# Review of a minibinder against a bacterial TlpA family protein disulfide reductase

The target is a TlpA family protein disulfide reductase from bacteria.

Target sequence: MSRPAAALGLSVLLLACTQQPLATSGELAPAFELERLRGGHVALADLRGKTVLLDFWATWCPPCVIEIPELNALYETERPAGLELLAISVDEGEPEELARWAEEHGIRYPVLLGTTDLAREYGAYQFPFHVLISPDGHVLERLTPGFHDREELRELLERHRKG

Starting binder sequence: VFFPFLSEEKFIIYWQSFYNFYKYVLKKFKKSKNPKHPSPHDKEPKKKKYLKELKKALKYFLKYFLKFIKYFIIYYLKRK

The predicted pose of the binder on its target:
Amino acid sequence: MSRPAAALGLSVLLLACTQQPLATSGELAPAFELERLRGGHVALADLRGKTVLLDFWATWCPPCVIEIPELNALYETERPAGLELLAISVDEGEPEELARWAEEHGIRYPVLLGTTDLAREYGAYQFPFHVLISPDGHVLERLTPGFHDREELRELLERHRKG
Amino acid sequence: VFFPFLSEEKFIIYWQSFYNFYKYVLKKFKKSKNPKHPSPHDKEPKKKKYLKELKKALKYFLKYFLKFIKYFIIYYLKRK
């Protein structure tokens, strides 16, 4: 069934696998430069040295709206500790309309104007979708799609905190 | 069929996101029926909290669903 050379190659591969734990080292996070609500731009490349949490969302996404208070609470406690929380909206339309909507719903964290194409690059096919990015720009973890409360989001941050 | 308010792709995300939240609430509801391992924040009104959040999400879902129905009816009538 297998050639003798293939059997030797398999043994070497098994030894290499047992000597090195398989860490989930993420791929380099897809690059972006996005317009921020209320002016300015944010490029992911400019956030090196910071842990970045992305939230892909939209105003027409009911669980995204339910998550706003949870993200506000997380941002309030974790921003002083160095977290960069970026809520990337895939809403279409006038930025001023989204800005009014965000004010009315009490969003206190940064909101960026994104696209569904960018969301797909991150694997976001259901919203809200959360991606944690390391200070060196690699994806640390993608949460399961959907709503997560502040306790679950805080646990995500703790899993990757180096202390 | 094109929705003037959302593309077909965004409508699919909208629907699936709500359904995913419904499943999330059901999962939390099932966990609250096992008191042997409550979280430090697991209080007796946990079921009430999850139902409240589901009601909010359903209210918001229906708001946008009615907008889709309205645009769909207008689109159909203008086709004639």

All structures here, and all verdicts on binding, are computed rather than measured.

## F18L + F61Y

The starting binder serves as the first reference. Its Phe18 in helix 1 and Phe61 in helix 2 both rest against target Pro62. When it comes to F18L + F61Y, predicted binding gets far worse.

No reliable bound arrangement emerges. A smaller side chain at 18 or an added hydroxyl at 61 may spoil the nonpolar fit around the proline, but the effects cannot be separated. The reference stays.

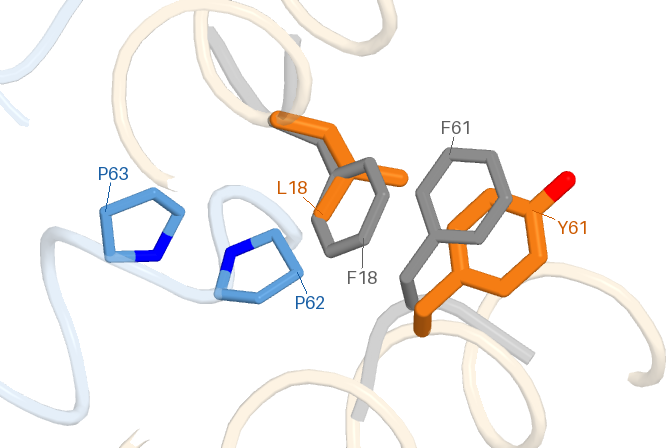
F18L and F61Y near target Pro62 and Pro63, with old side chains in gray, new ones in orange and target residues in blue. Each close-up shows one of several predicted models, with close polar atoms joined by dashes; some don't hold up in repeat predictions, and the text doesn't count them.

## W15L + Y64Q

Binder Trp15, in helix 1, has no consistent contact with the target. Binder Tyr64, in helix 2, touches target Thr59 and Trp60 and hydrogen-bonds to the Thr59 backbone. Next to the reference, the W15L + Y64Q design is predicted to bind better, and it becomes the reference.

Leu15 also stays off the interface, while Gln64 keeps only the Trp60 contact. The contacts do not explain the gain, and neither mutation can be credited alone.

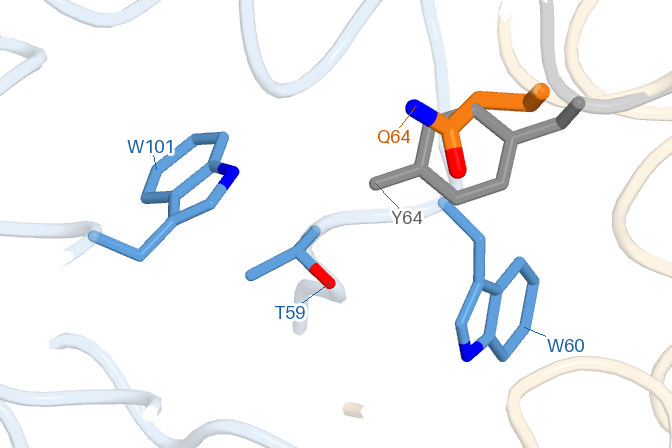
Y64Q beside target Thr59, Trp60 and Trp101.

## Y14F + S17D + K56R

In binder helix 1, Tyr14 lies against target Trp60 and Pro62, while Ser17 touches target Pro63 and hydrogen-bonds to the Phe127 backbone. In helix 2, Lys56 meets target Ile66. Y14F + S17D + K56R leaves the design a stronger predicted binder, and all three mutations carry forward.

Phe14 and Arg56 keep the same partners. Asp17 retains the serine's contacts and adds target Cys61 and packing against Phe127. Elsewhere, binder Lys10 loses a hydrogen bond to the target Val90 backbone, and binder Phe18 leaves Pro62. A snugger fit at 17 may outweigh these losses, though its contribution is not isolated.

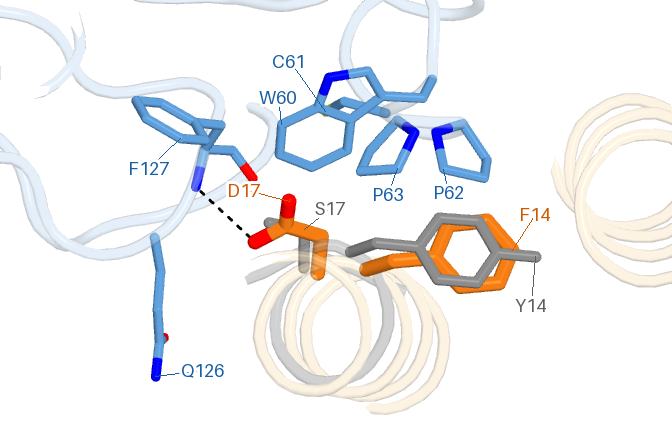
S17D and Y14F with target Trp60, Cys61, Pro62, Pro63, Gln126 and Phe127.

## R56I + F61Y

Binder Arg56 leans on target Ile66, and binder Phe61 on target Pro62. Once R56I + F61Y is introduced, the modelled interaction weakens sharply, so the reference is unchanged.

The binder cannot be placed with confidence. Both designs containing F61Y fare badly, which suggests that a hydroxyl is costly to bury near Pro62. Each has a second mutation, however, and the branched isoleucine could also fit poorly.

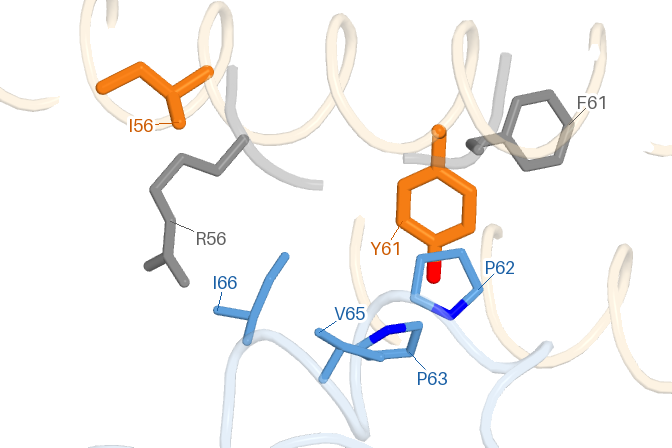
R56I and F61Y near target Pro62, Pro63, Val65 and Ile66.

## F3K + K46R + Y60R

Binder Phe3, in a loop, and Lys46, in helix 2, make no lasting target contact. Binder Tyr60 covers target Thr59, Pro62 and Val65, and hydrogen-bonds to Trp101 and the Thr59 backbone. With F3K + K46R + Y60R, computed binding gets much worse, and the mutations are dropped.

The complex is too uncertain to yield contacts. As the only interface mutation, Y60R is the likeliest cause: it puts a flexible, charged side chain on a largely nonpolar patch.

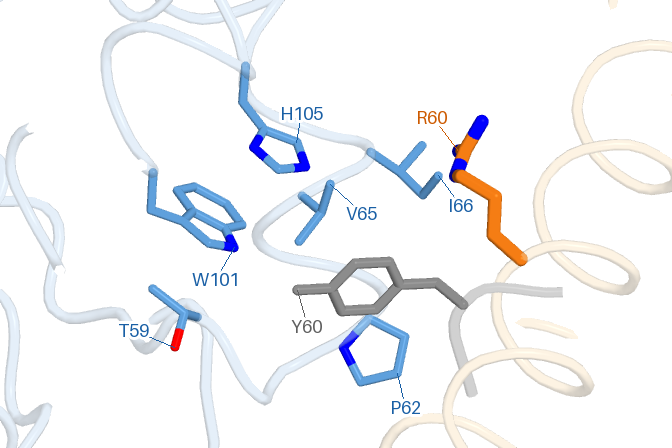
Y60R, laid onto the reference pose, with target Thr59, Pro62, Val65, Ile66, Trp101 and His105.

## Q16M + Y24L + E53D

Binder Gln16 hydrogen-bonds to target Gln126. Binder Tyr24 lies against target Phe147 and Glu152 and hydrogen-bonds to Asp149 and Glu152. Binder Glu53 touches target Ile66, close to the similarly charged Glu70. Compared with the reference, Q16M + Y24L + E53D is predicted to bind far worse and is set aside.

No dependable pose results. Methionine and leucine cannot reproduce the old side-chain hydrogen bonds, and aspartate keeps the negative charge at 53. The lost polar pairings are a plausible cause.

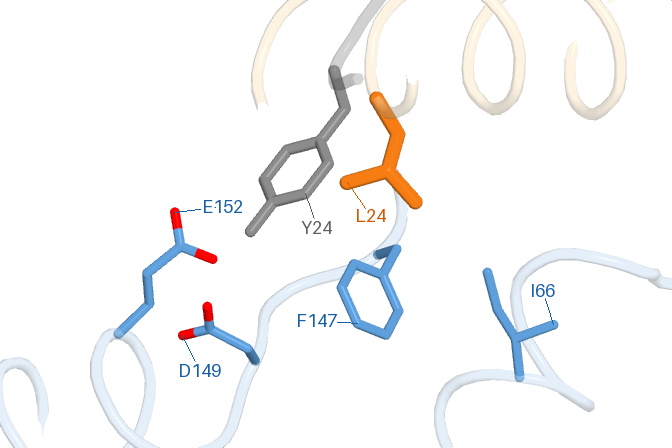
Y24L with target Ile66, Phe147, Asp149 and Glu152.

## E9D + R56K

Binder Glu9, in helix 1, forms a salt bridge with target Arg120, and binder Arg56 contacts target Ile66. E9D + R56K leaves the design about as good a binder in the prediction, and the reference is retained.

The shorter Asp9 only grazes Arg120. Lys56 still meets Ile66, and binder Lys10 gains packing against target Glu92. A full salt bridge at 9 therefore seems dispensable here, and either long, basic residue appears to serve at 56.

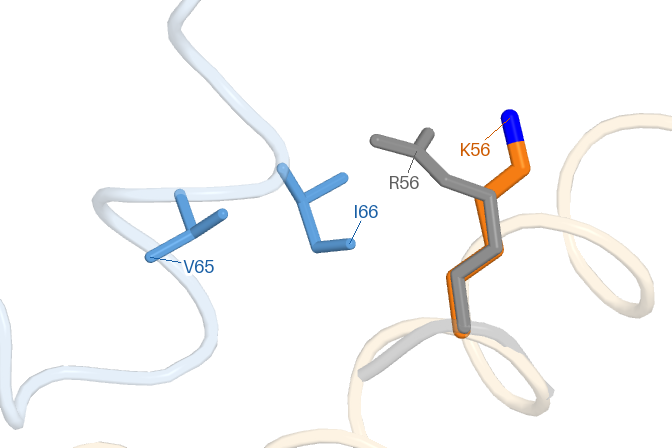
R56K beside target Val65 and Ile66.

## F14D + K49H

Binder Phe14 sits against target Trp60 and Pro62, while Lys49 in helix 2 only brushes target Glu70. Once F14D + K49H is introduced, the predicted interaction weakens greatly, and neither mutation is kept.

The binder finds no well-defined position. F14D is the more probable cause, since it replaces an aromatic ring with a charge that would have to shed water against two nonpolar rings.

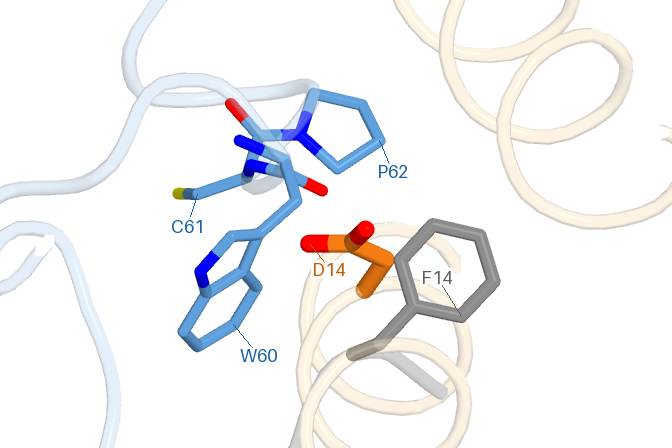
F14D, laid onto the reference pose, with target Trp60, Cys61 and Pro62.

## K10E + R56D

Binder Lys10 runs alongside target Trp60 and forms a salt bridge with Glu92, while binder Arg56 rests on target Ile66. In the case of K10E + R56D, expected binding gets far worse, and the reference stands.

There is no trustworthy pose, but both mutations reverse a positive charge. Glu10 would probably repel Glu92, and Asp56 offers little hydrocarbon to lay against Ile66.

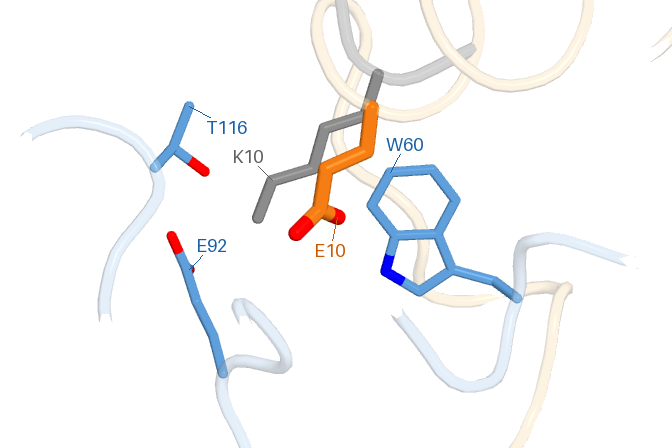
K10E near target Trp60, Glu92 and Thr116.

## P4V + D17Q

Binder Pro4, early in helix 1, scarcely reaches target Glu92. Binder Asp17 fits among target Cys61, Pro63 and Phe127 and hydrogen-bonds to the Phe127 backbone. Next to the reference, the P4V + D17Q design is modelled as binding far worse, so it is not adopted.

Val4 has no stable contact, and Gln17 keeps all the aspartate's partners. However, binder Ile13 loses its packing against target Phe127, as does binder Gln16 against target Gln126. The longer glutamine may nudge this stretch of helix away, although losing the proline could also matter.

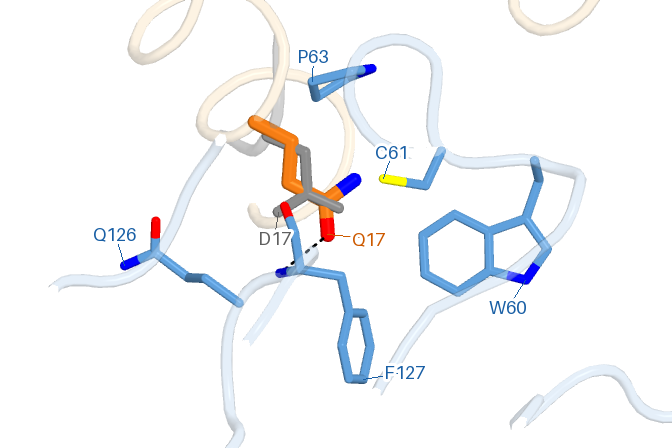
D17Q with target Trp60, Cys61, Pro63, Gln126 and Phe127.

## D17Y + F61L

Binder Asp17 occupies the site by target Cys61, Pro63 and Phe127, and binder Phe61 touches target Pro62. D17Y + F61L leaves the design a much weaker predicted binder, and the reference holds.

No convincing complex forms in the model. Tyrosine is probably too large for a site that accepts serine and aspartate, consistent with the glutamine result. Leucine may also cover Pro62 less well.

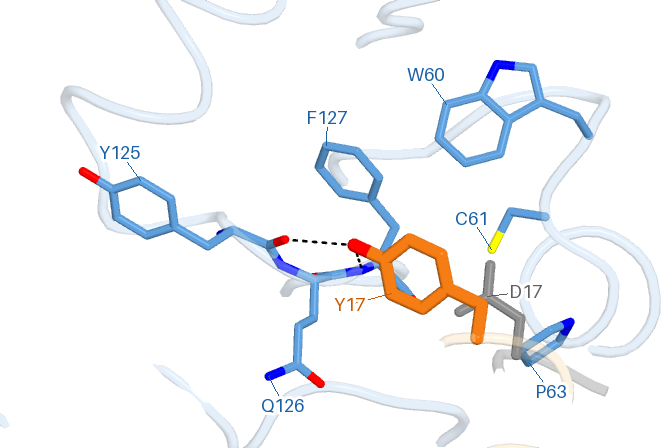
D17Y with target Trp60, Cys61, Pro63, Tyr125, Gln126 and Phe127.

## P4Q + Y60F

Binder Pro4 has only glancing contact with target Glu92. Binder Tyr60 lies over target Thr59, Pro62 and Val65, hydrogen-bonding to Trp101 and the Thr59 backbone. Once P4Q + Y60F is introduced, the computed interaction weakens severely, and both mutations are discarded.

The bound geometry is unresolved. Phenylalanine lacks the hydroxyl behind those hydrogen bonds, but that need not be the cause: both designs that replace Pro4 do badly, so the proline may help shape the start of helix 1.

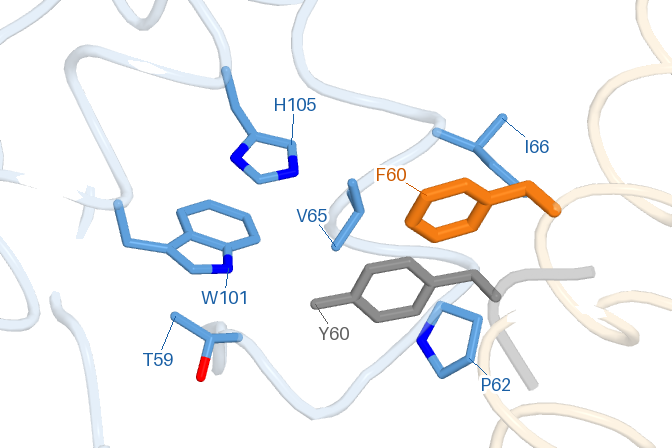
Y60F with target Thr59, Pro62, Val65, Ile66, Trp101 and His105.

## E9D + K10V

Binder Glu9 pairs with target Arg120, while binder Lys10 pairs with target Glu92 and flanks Trp60. When it comes to E9D + K10V, predicted binding gets far worse, leaving the reference in place.

No contacts can be assigned reliably. Because E9D is tolerated alongside R56K, suspicion falls on K10V. Valine lacks lysine's charge and reach, and is less suited to a helix.

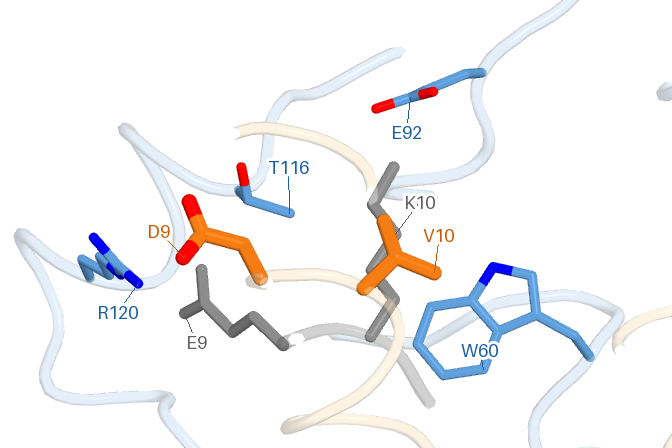
E9D and K10V near target Trp60, Glu92, Thr116 and Arg120.

## L6K + E53L

In the reference, binder Leu6 in helix 1 has no persistent target contact. Binder Glu53 in helix 2 touches target Ile66, with its charge near target Glu70. Against that reference, L6K + E53L is predicted to bind better, and it takes over as the reference.

Lys6 forms a salt bridge with target Glu92, and Leu53 contacts both Ile66 and Phe147 of the target. The new charge pair, the wider nonpolar contact and relief of repulsion from Glu70 could each contribute.

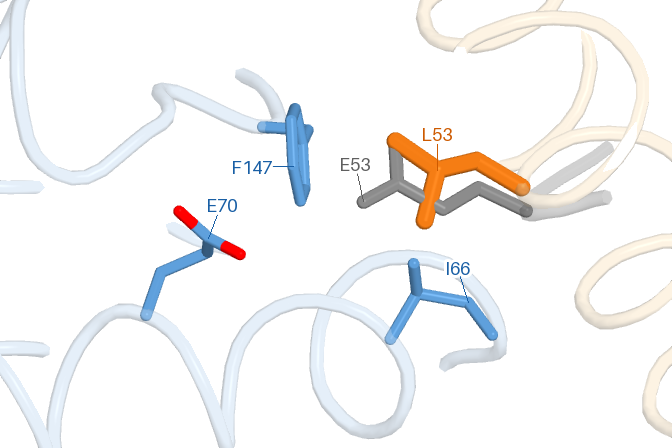
E53L with target Ile66, Glu70 and Phe147.

## A57G + Y60L

Binder Ala57 abuts target Ile66. Binder Tyr60 now covers target Pro62 and Val65 and hydrogen-bonds to the Thr59 backbone. A57G + Y60L leaves the design a roughly equal predicted binder, so the reference stays.

Gly57 only skims Pro62 and Ile66. Leu60 loses the hydrogen bond but touches Pro62, Val65 and Ile66. Binder Phe21 also gains Ile66, while binder Tyr50 loses its hydrogen bond to target Asp149 and binder Phe61 leaves Pro62. New nonpolar packing may offset the losses, and the hydroxyl at 60 appears inessential in this setting.

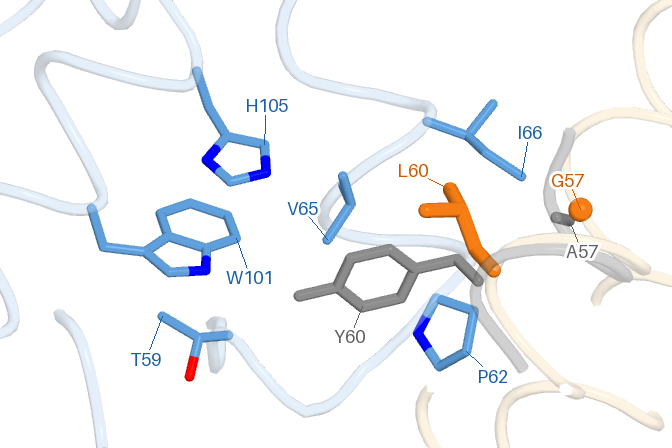
A57G and Y60L with target Thr59, Pro62, Val65, Ile66, Trp101 and His105.

## The final design and what the target wants

The best design carries L6K + Y14F + W15L + S17D + E53L + K56R + Y64Q. It is predicted to bind far better than the start, with a confidently modelled interface.

Final binder sequence: VFFPFKSEEKFIIFLQDFYNFYKYVLKKFKKSKNPKHPSPHDKEPKKKKYLKLLKRALKYFLKQFLKFIKYFIIYYLKRK

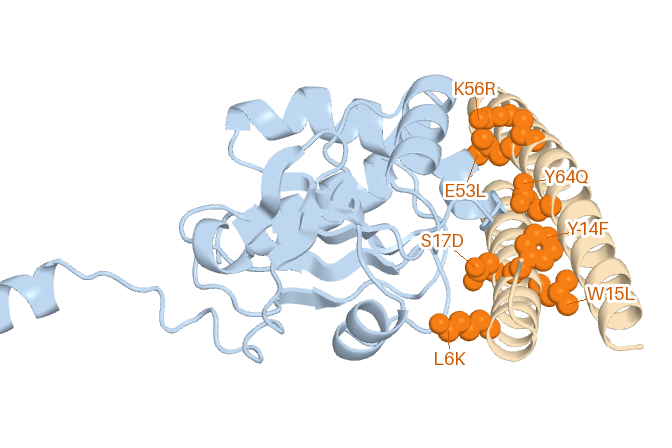
The whole final complex, with the target in pale blue, the binder in pale orange and side chains that differ from the start as orange spheres.

The predictions favor nonpolar cover over target Trp60, Pro62, Pro63, Val65, Ile66, Phe127 and Phe147. Binder Ile13, Phe14, Phe21, Leu53, Ala57, Tyr60 and Phe61 supply it, with leucine tolerated at 60 alongside Gly57. At binder position 17 they favor a short polar residue that hydrogen-bonds to the target Phe127 backbone, and at 56 an arginine or lysine lying along Ile66.

Around that core, they favor binder lysines at 6 and 10 near target Glu92. The best design also keeps binder Gln16 and Asn20 bonded to target Gln126, and binder Tyr24 and Lys28 paired with target Glu152. The salt bridge from binder position 9 seems less important.

On the binder, the predictions argue against charge at 14 or 60, long or bulky residues at 17, acids at 10 or 56, valine at 10, tyrosine at 61, replacing Pro4, and stripping the polar groups from 16 and 24. Every design combines mutations, so each of these single-position preferences remains an inference.